Researcher: The target is a PemK/MazF family toxin from a bacterial type II toxin-antitoxin system, and the binder is an antibody Fv.

Target sequence: MLKGAVNEVWYANYPYEEDKTRTSERPSVIVFEVDDEEVIAIKLTRHEVRAYDKFDVELIEWQSAGLPSKSTARVSKFEYLKRSQLLNKKGNLHPTDEERIAESLMRYMESRD

Starting design: VH: QVQLVQSGAEVKKPGSSVKVSCKASGGTFGNDSIHWVRQAPGQGLEWMGIIFLFERRTYYNQRFKGRVTITADESTSTAYMELSSLRSEDTAVYYCARIRDFFSRPYDTDVWGQGTLVTVSS VL: DIVMTQTPLSLSVTPGQPASISCRSSQSLVTYFFGKVLHWYLQKPGQSPQLLIYEASKRASGVPDRFSGSGSGTDFTLKISRVEAEDVGVYYCMQSRRLPATFGQGTKLEIK

Modelled complex:
């Protein structure tokens, strides 16, 4: 079974921008399975929604998704991950937050003119 | 309205390479994806690969086993597909297309190039 | 790879009569974030493919309302309520759930 199905919340290793040999563990929600080796994920952060990023989504049901604290989805900052970067599954996105993220993602994709 | 204009037909010998160009005009370049699809005579459509122009990421159909290379030149609004080690079975019309997918903005229509016939014969 | 299977592969229709084309996928094409990622194309003789229906049921720009799409899961249908002469060509379904994108084998529509 391939790690990282759509709607799942995983901690993943993200390489640092300055030094790709170093990584940090970040929670992410899987939004698309590109192929057998890669997925697309949206990073989850403890930081609040930013005024300039109209695509940030504050999770309402973060606890049911297995997250330890209040979290914001950075929809405009999605990342391509190899499935080998996925460490452990924390849960699934609650349907309420799924709907809110889907709406924001659709708006973001439309805005990328 | 966006248009994709492809390079002209080519006749190639087995073992050589071909590079087909796909120039975008009448719209923006760099925020879309360009797919490459081919169609052998009398046959259906076969997806070859994609370049996501914003991310400069490429993905290939593994059936071509590394023979396909897709690139883009943003300064000329042109995507390229190169197919190496040509065989007679590679005789086909090659299309570039802006096809609806996850990584492109949603469209209520696609844009396809006019197609480029590549004939591989000795 | 997701396999797309069309039936019938050939269809001969009297003008003004309905037509129906079926497409079956080897995996569900219903997604959480992007709807039903099943699309229909028409390739008229001598032309590039053109989009008819996207997301299973949404008509592309400029497509007459006699074309409709339906279905969910792994089973999808394209219907033409009244076939006209300009509808001649090969119809393809295509999935965009994951790479490689894959097409059905095509259904050739001809006028009797």

Where do they meet?

Modeller: The site spans target strands carrying V31, F32, V34, E38 and Y80, a helical stretch from E98 to E110, and nearby loops. Nothing here is measured: the structures are predictions, and every binding outcome is inferred from them. Binder residues are marked VH or VL and numbered sequentially along each chain.

Researcher: What happens with VH N31Q and VH R57L together?

Modeller: Computed binding drops sharply. Originally, VH N31 in CDR-H1 rests against target R112 and D113, while VH R57 in CDR-H2 forms a salt bridge with target E38 and touches Y80. The mutant cannot be placed reliably, so its contacts are unknown.

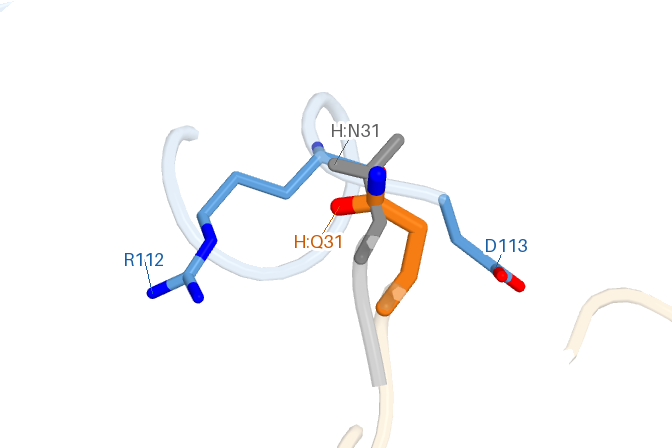
VH N31Q near target R112 and D113, with the old side chain gray, the new one orange and target residues blue. These views use one predicted model apiece and draw its polar contacts as dashes; a bond that most other predictions lack is treated as absent in the text.

Researcher: And VH R57F alone?

Modeller: It is expected to hurt. Phenylalanine still lies against target Y80 but cannot pair with E38, which also loses its hydrogen bond from VH Y59. That carboxylate probably needs polar partners.

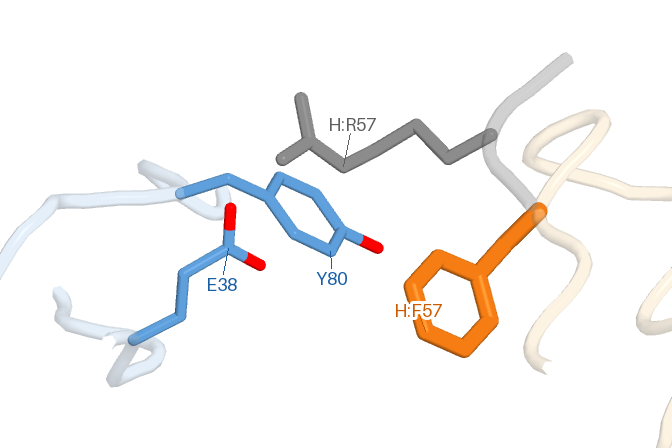
VH R57F with target E38 and Y80.

Researcher: What about VH R105P with VL L99W, in the two CDR3 loops?

Modeller: Computed binding goes far down. Proline touches target D113 but gives up arginine's salt bridge to it, while tryptophan keeps leucine's packing and backbone hydrogen bond with target V34. Loop stiffening or added bulk could contribute, but neither mutation is isolated.

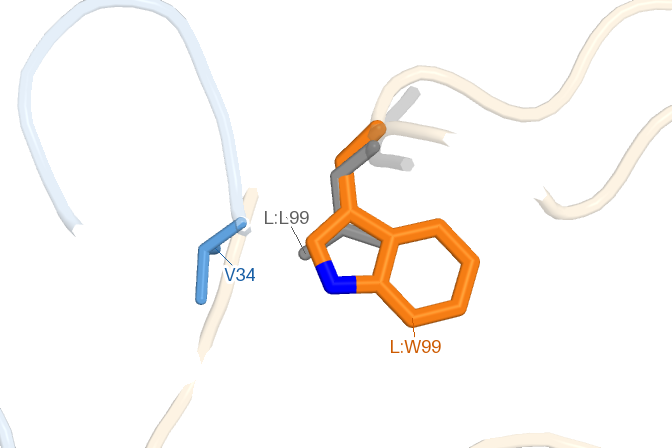
VL L99W beside target V34.

Researcher: How does VL T31N in CDR-L1 fare?

Modeller: Computed binding goes up, and this mutant becomes the parent sequence. Threonine has no lasting contact, whereas asparagine meets target V6 and hydrogen-bonds to the backbone of target V31. Its amide plausibly reaches where the shorter hydroxyl cannot.

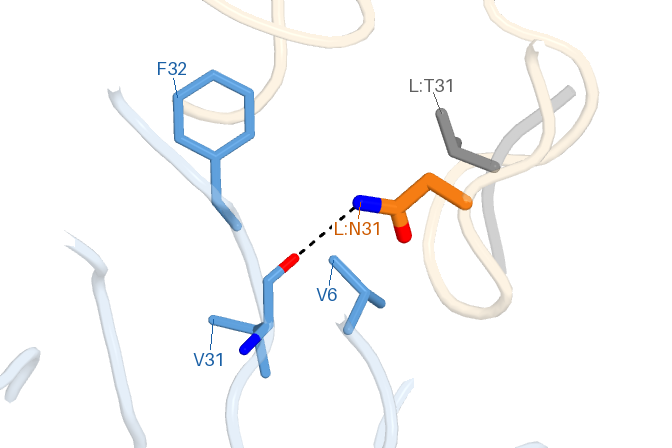
VL T31N with target V6, V31 and F32.

Researcher: What does VH F54Y do in CDR-H2?

Modeller: Computed binding holds about steady, so the parent sequence stays. Both rings lean on target R112, and the hydroxyl adds no contact.

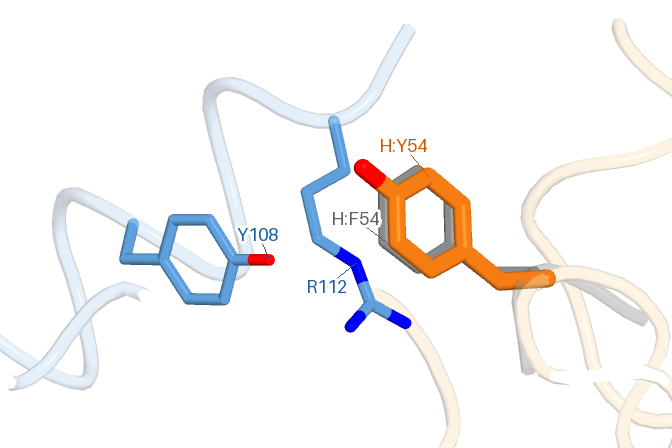
VH F54Y near target Y108 and R112.

Researcher: And VH F54W?

Modeller: It is expected to make little difference and is not kept. Tryptophan also rests on target R112, suggesting that various aromatic faces can serve this arginine.

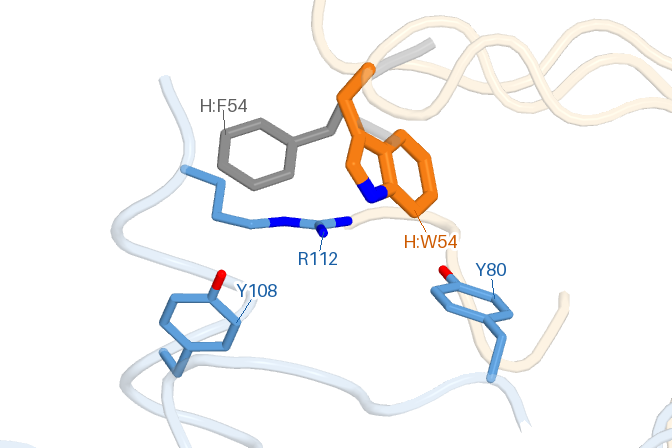
VH F54W with target Y80, Y108 and R112.

Researcher: What about VL L99F?

Modeller: Computed binding is essentially level, and leucine stays. Packing against target V34 persists, as does the hydrogen bond, which joins two backbones and needs no particular side chain.

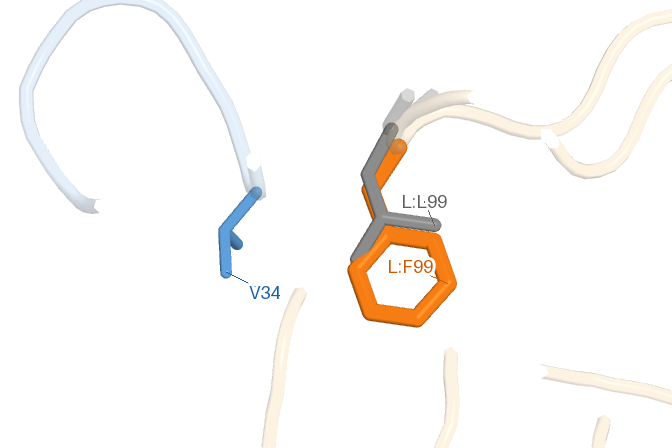
VL L99F next to target V34.

Researcher: How does VL V37L in CDR-L1 compare?

Modeller: It is expected to help and joins the parent sequence. Valine has no stable contact, and leucine only grazes target F32. Nearby, VL F33 gains target L105 and VL F34 gains target V31, although a few other contacts disappear. The benefit may be indirect, through the way the loop sits.

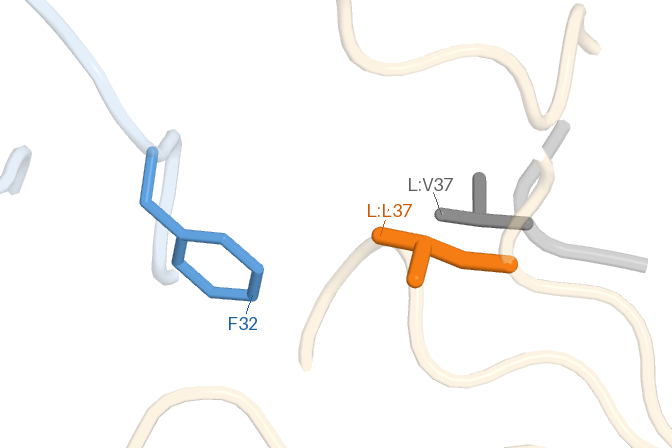
VL V37L near target F32.

Researcher: Suppose VL F34Q is combined with VL L37F.

Modeller: Computed binding falls steeply. VL F34 covers target V31, F32 and L105, whereas glutamine holds on to nothing. The new VL F37 does reach target F32, but VH P106 leaves target M109 and E110. Uncovering the hydrophobic patch is a likely cost, though the two mutations cannot be separated.

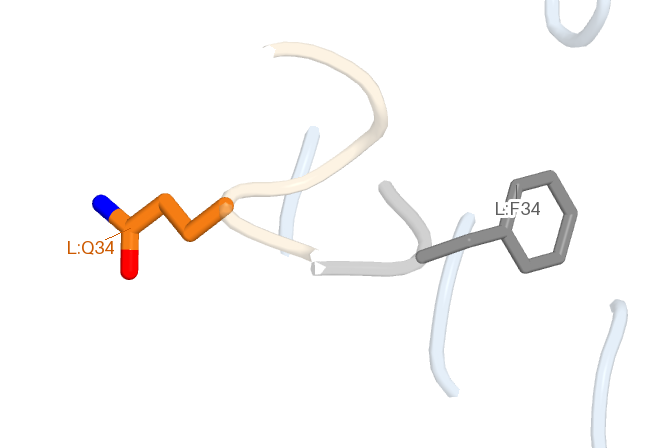
VL F34Q, with the old binder laid onto the new pose and no target residue close enough to draw.

Researcher: What comes of VH F52Y in CDR-H2?

Modeller: No real change in computed binding, so it is left out. Phenylalanine brushes target Y80 and R112, and tyrosine hydrogen-bonds to R112. That bond may merely replace one with water.

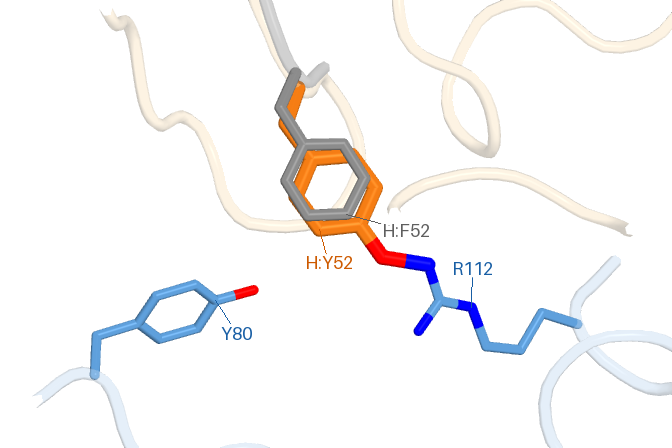
VH F52Y with target Y80 and R112.

Researcher: And VL N31Y?

Modeller: It is expected to hurt badly. Tyrosine retains the contact with target V6 and the bond to the V31 backbone, and adds packing on target V31 and F32, so its own contacts don't explain the result. Its bulk may shift the interface, since VL F33 loses target V6 and VH P106 loses target M109 and E110.

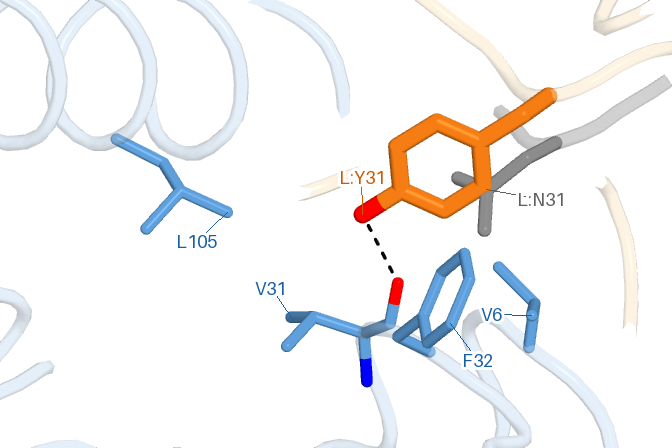
VL N31Y among target V6, V31, F32 and L105.

Researcher: What about VH R57L paired with VL L99K?

Modeller: Computed binding goes down a long way. VH L57 touches target Y80 but forfeits the E38 salt bridge, while VL K99 preserves both interactions with target V34. Every mutant so far lacking VH R57 fares poorly, which points to that bridge, although lysine's charge beside a valine may also cost something.

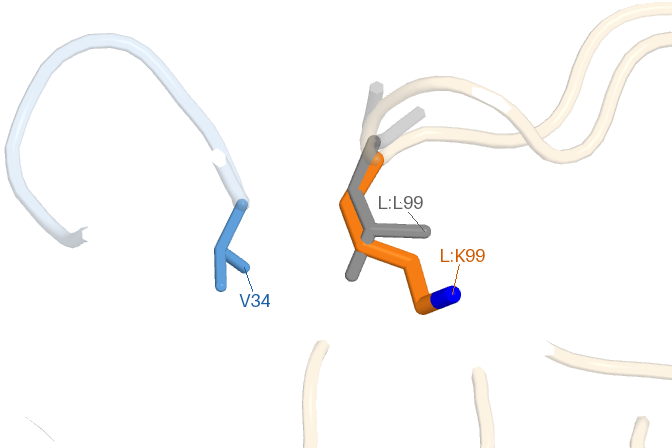
VL L99K beside target V34.

Researcher: How does VL R98I in CDR-L3 turn out?

Modeller: Computed binding hardly moves, and arginine remains. It forms a salt bridge with target D36 and bonds to the D35 backbone, but sits near positively charged target R83. Isoleucine instead lies against target E33 and D35. Lost attraction and relieved repulsion may roughly cancel.

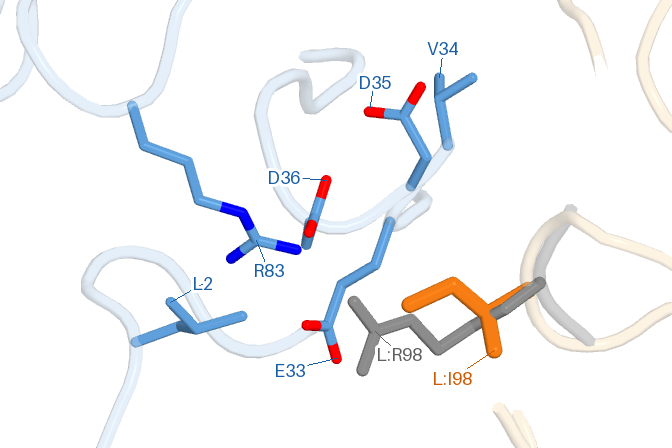
VL R98I with target E33, D35, D36 and R83.

Researcher: And VH R105H in CDR-H3?

Modeller: It is expected neither to help nor to hurt, leaving the parent sequence unchanged. Histidine trades the salt bridge with target D113 for packing on target E110 and a hydrogen bond to its backbone. That bridge therefore seems replaceable.

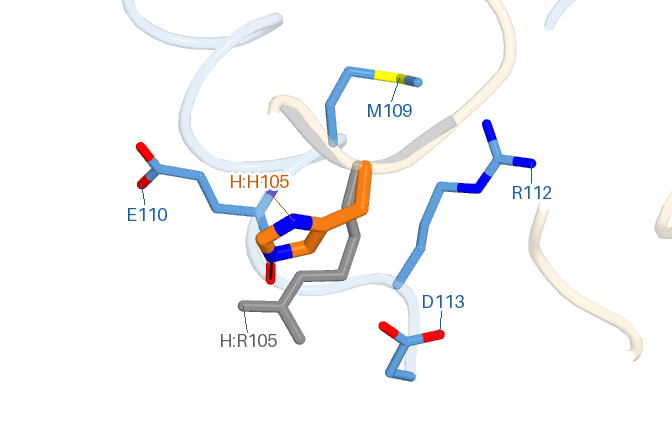
VH R105H near target M109, E110, R112 and D113.

Researcher: What do VL Y32S and VL R97I do together?

Modeller: Computed binding rises, and both enter the parent sequence. In CDR-L1, tyrosine lies against target N7 and E98, while the smaller serine touches E98 and hydrogen-bonds to it. In CDR-L3, isoleucine gives up a salt bridge with target E33 and only skims F32 and E33, while neighboring VL R98 gains packing on target D35. The new hydrogen bond may contribute, but neither mutation can be credited alone.

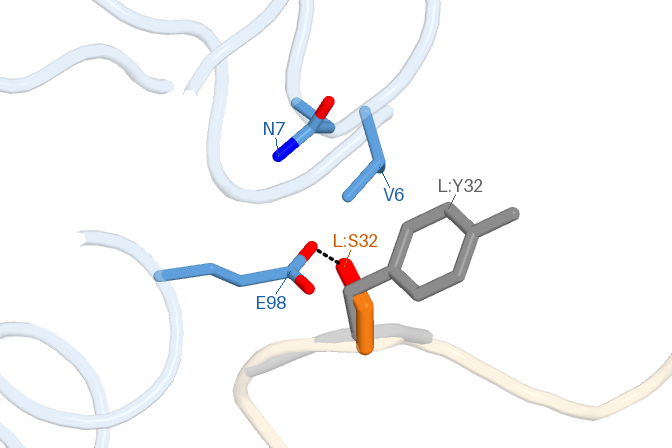
VL Y32S with target V6, N7 and E98.

Researcher: What about VL N31E?

Modeller: Computed binding plunges. Glutamate loses the bond to the backbone of target V31 and scarcely reaches V6. Unlike asparagine, its charged side chain cannot donate a hydrogen bond, and it is probably costly to remove from water.

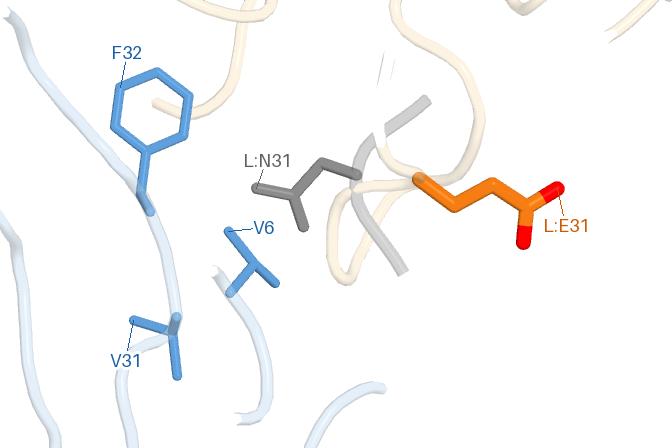
VL N31E near target V6, V31 and F32.

Researcher: Which design is best overall?

Modeller: The one carrying VL T31N, Y32S, V37L and R97I. Its computed binding is far above that of the starting design, and its interface is predicted with confidence.

Final design: VH: QVQLVQSGAEVKKPGSSVKVSCKASGGTFGNDSIHWVRQAPGQGLEWMGIIFLFERRTYYNQRFKGRVTITADESTSTAYMELSSLRSEDTAVYYCARIRDFFSRPYDTDVWGQGTLVTVSS VL: DIVMTQTPLSLSVTPGQPASISCRSSQSLVNSFFGKLLHWYLQKPGQSPQLLIYEASKRASGVPDRFSGSGSGTDFTLKISRVEAEDVGVYYCMQSIRLPATFGQGTKLEIK

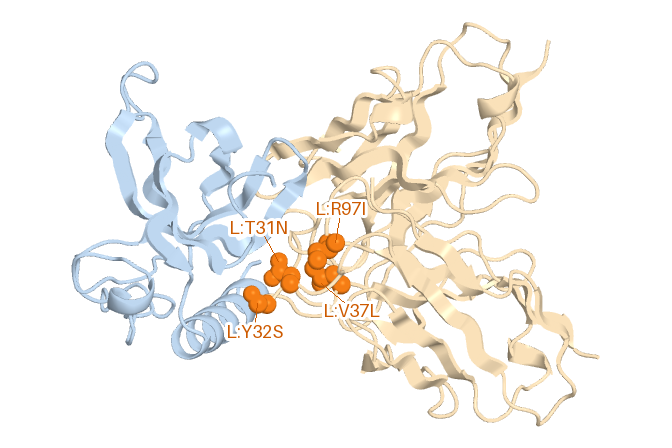
The final complex, with the target pale blue, the binder pale orange and side chains that differ from the start as orange spheres.

Researcher: What does this target want from a binder?

Modeller: The predictions favor aromatic packing supported by well-placed polar groups. VL F33 and F34 cover the hydrophobic surface around target V31 and L105, while VH F102 and F103 gather around target I40. VH R57 and Y59 supply a positive charge and a hydrogen bond for target E38, and the VL L99 backbone pairs with target V34. A compact amide at VL 31 suits the target V31 backbone, leucine is preferred to valine at VL 37, and VL S32 and I97 are favored as a pair.

VH 52 and 54 tolerate aromatic swaps, and the salt bridges from VH R105 and VL R98 appear exchangeable for other contacts. The predictions argue against replacing VH R57 with a hydrophobic residue, or placing a bulky ring or an acid at VL 31. They also disfavor VL F34Q combined with VL L37F, and VH R105P combined with VL L99W.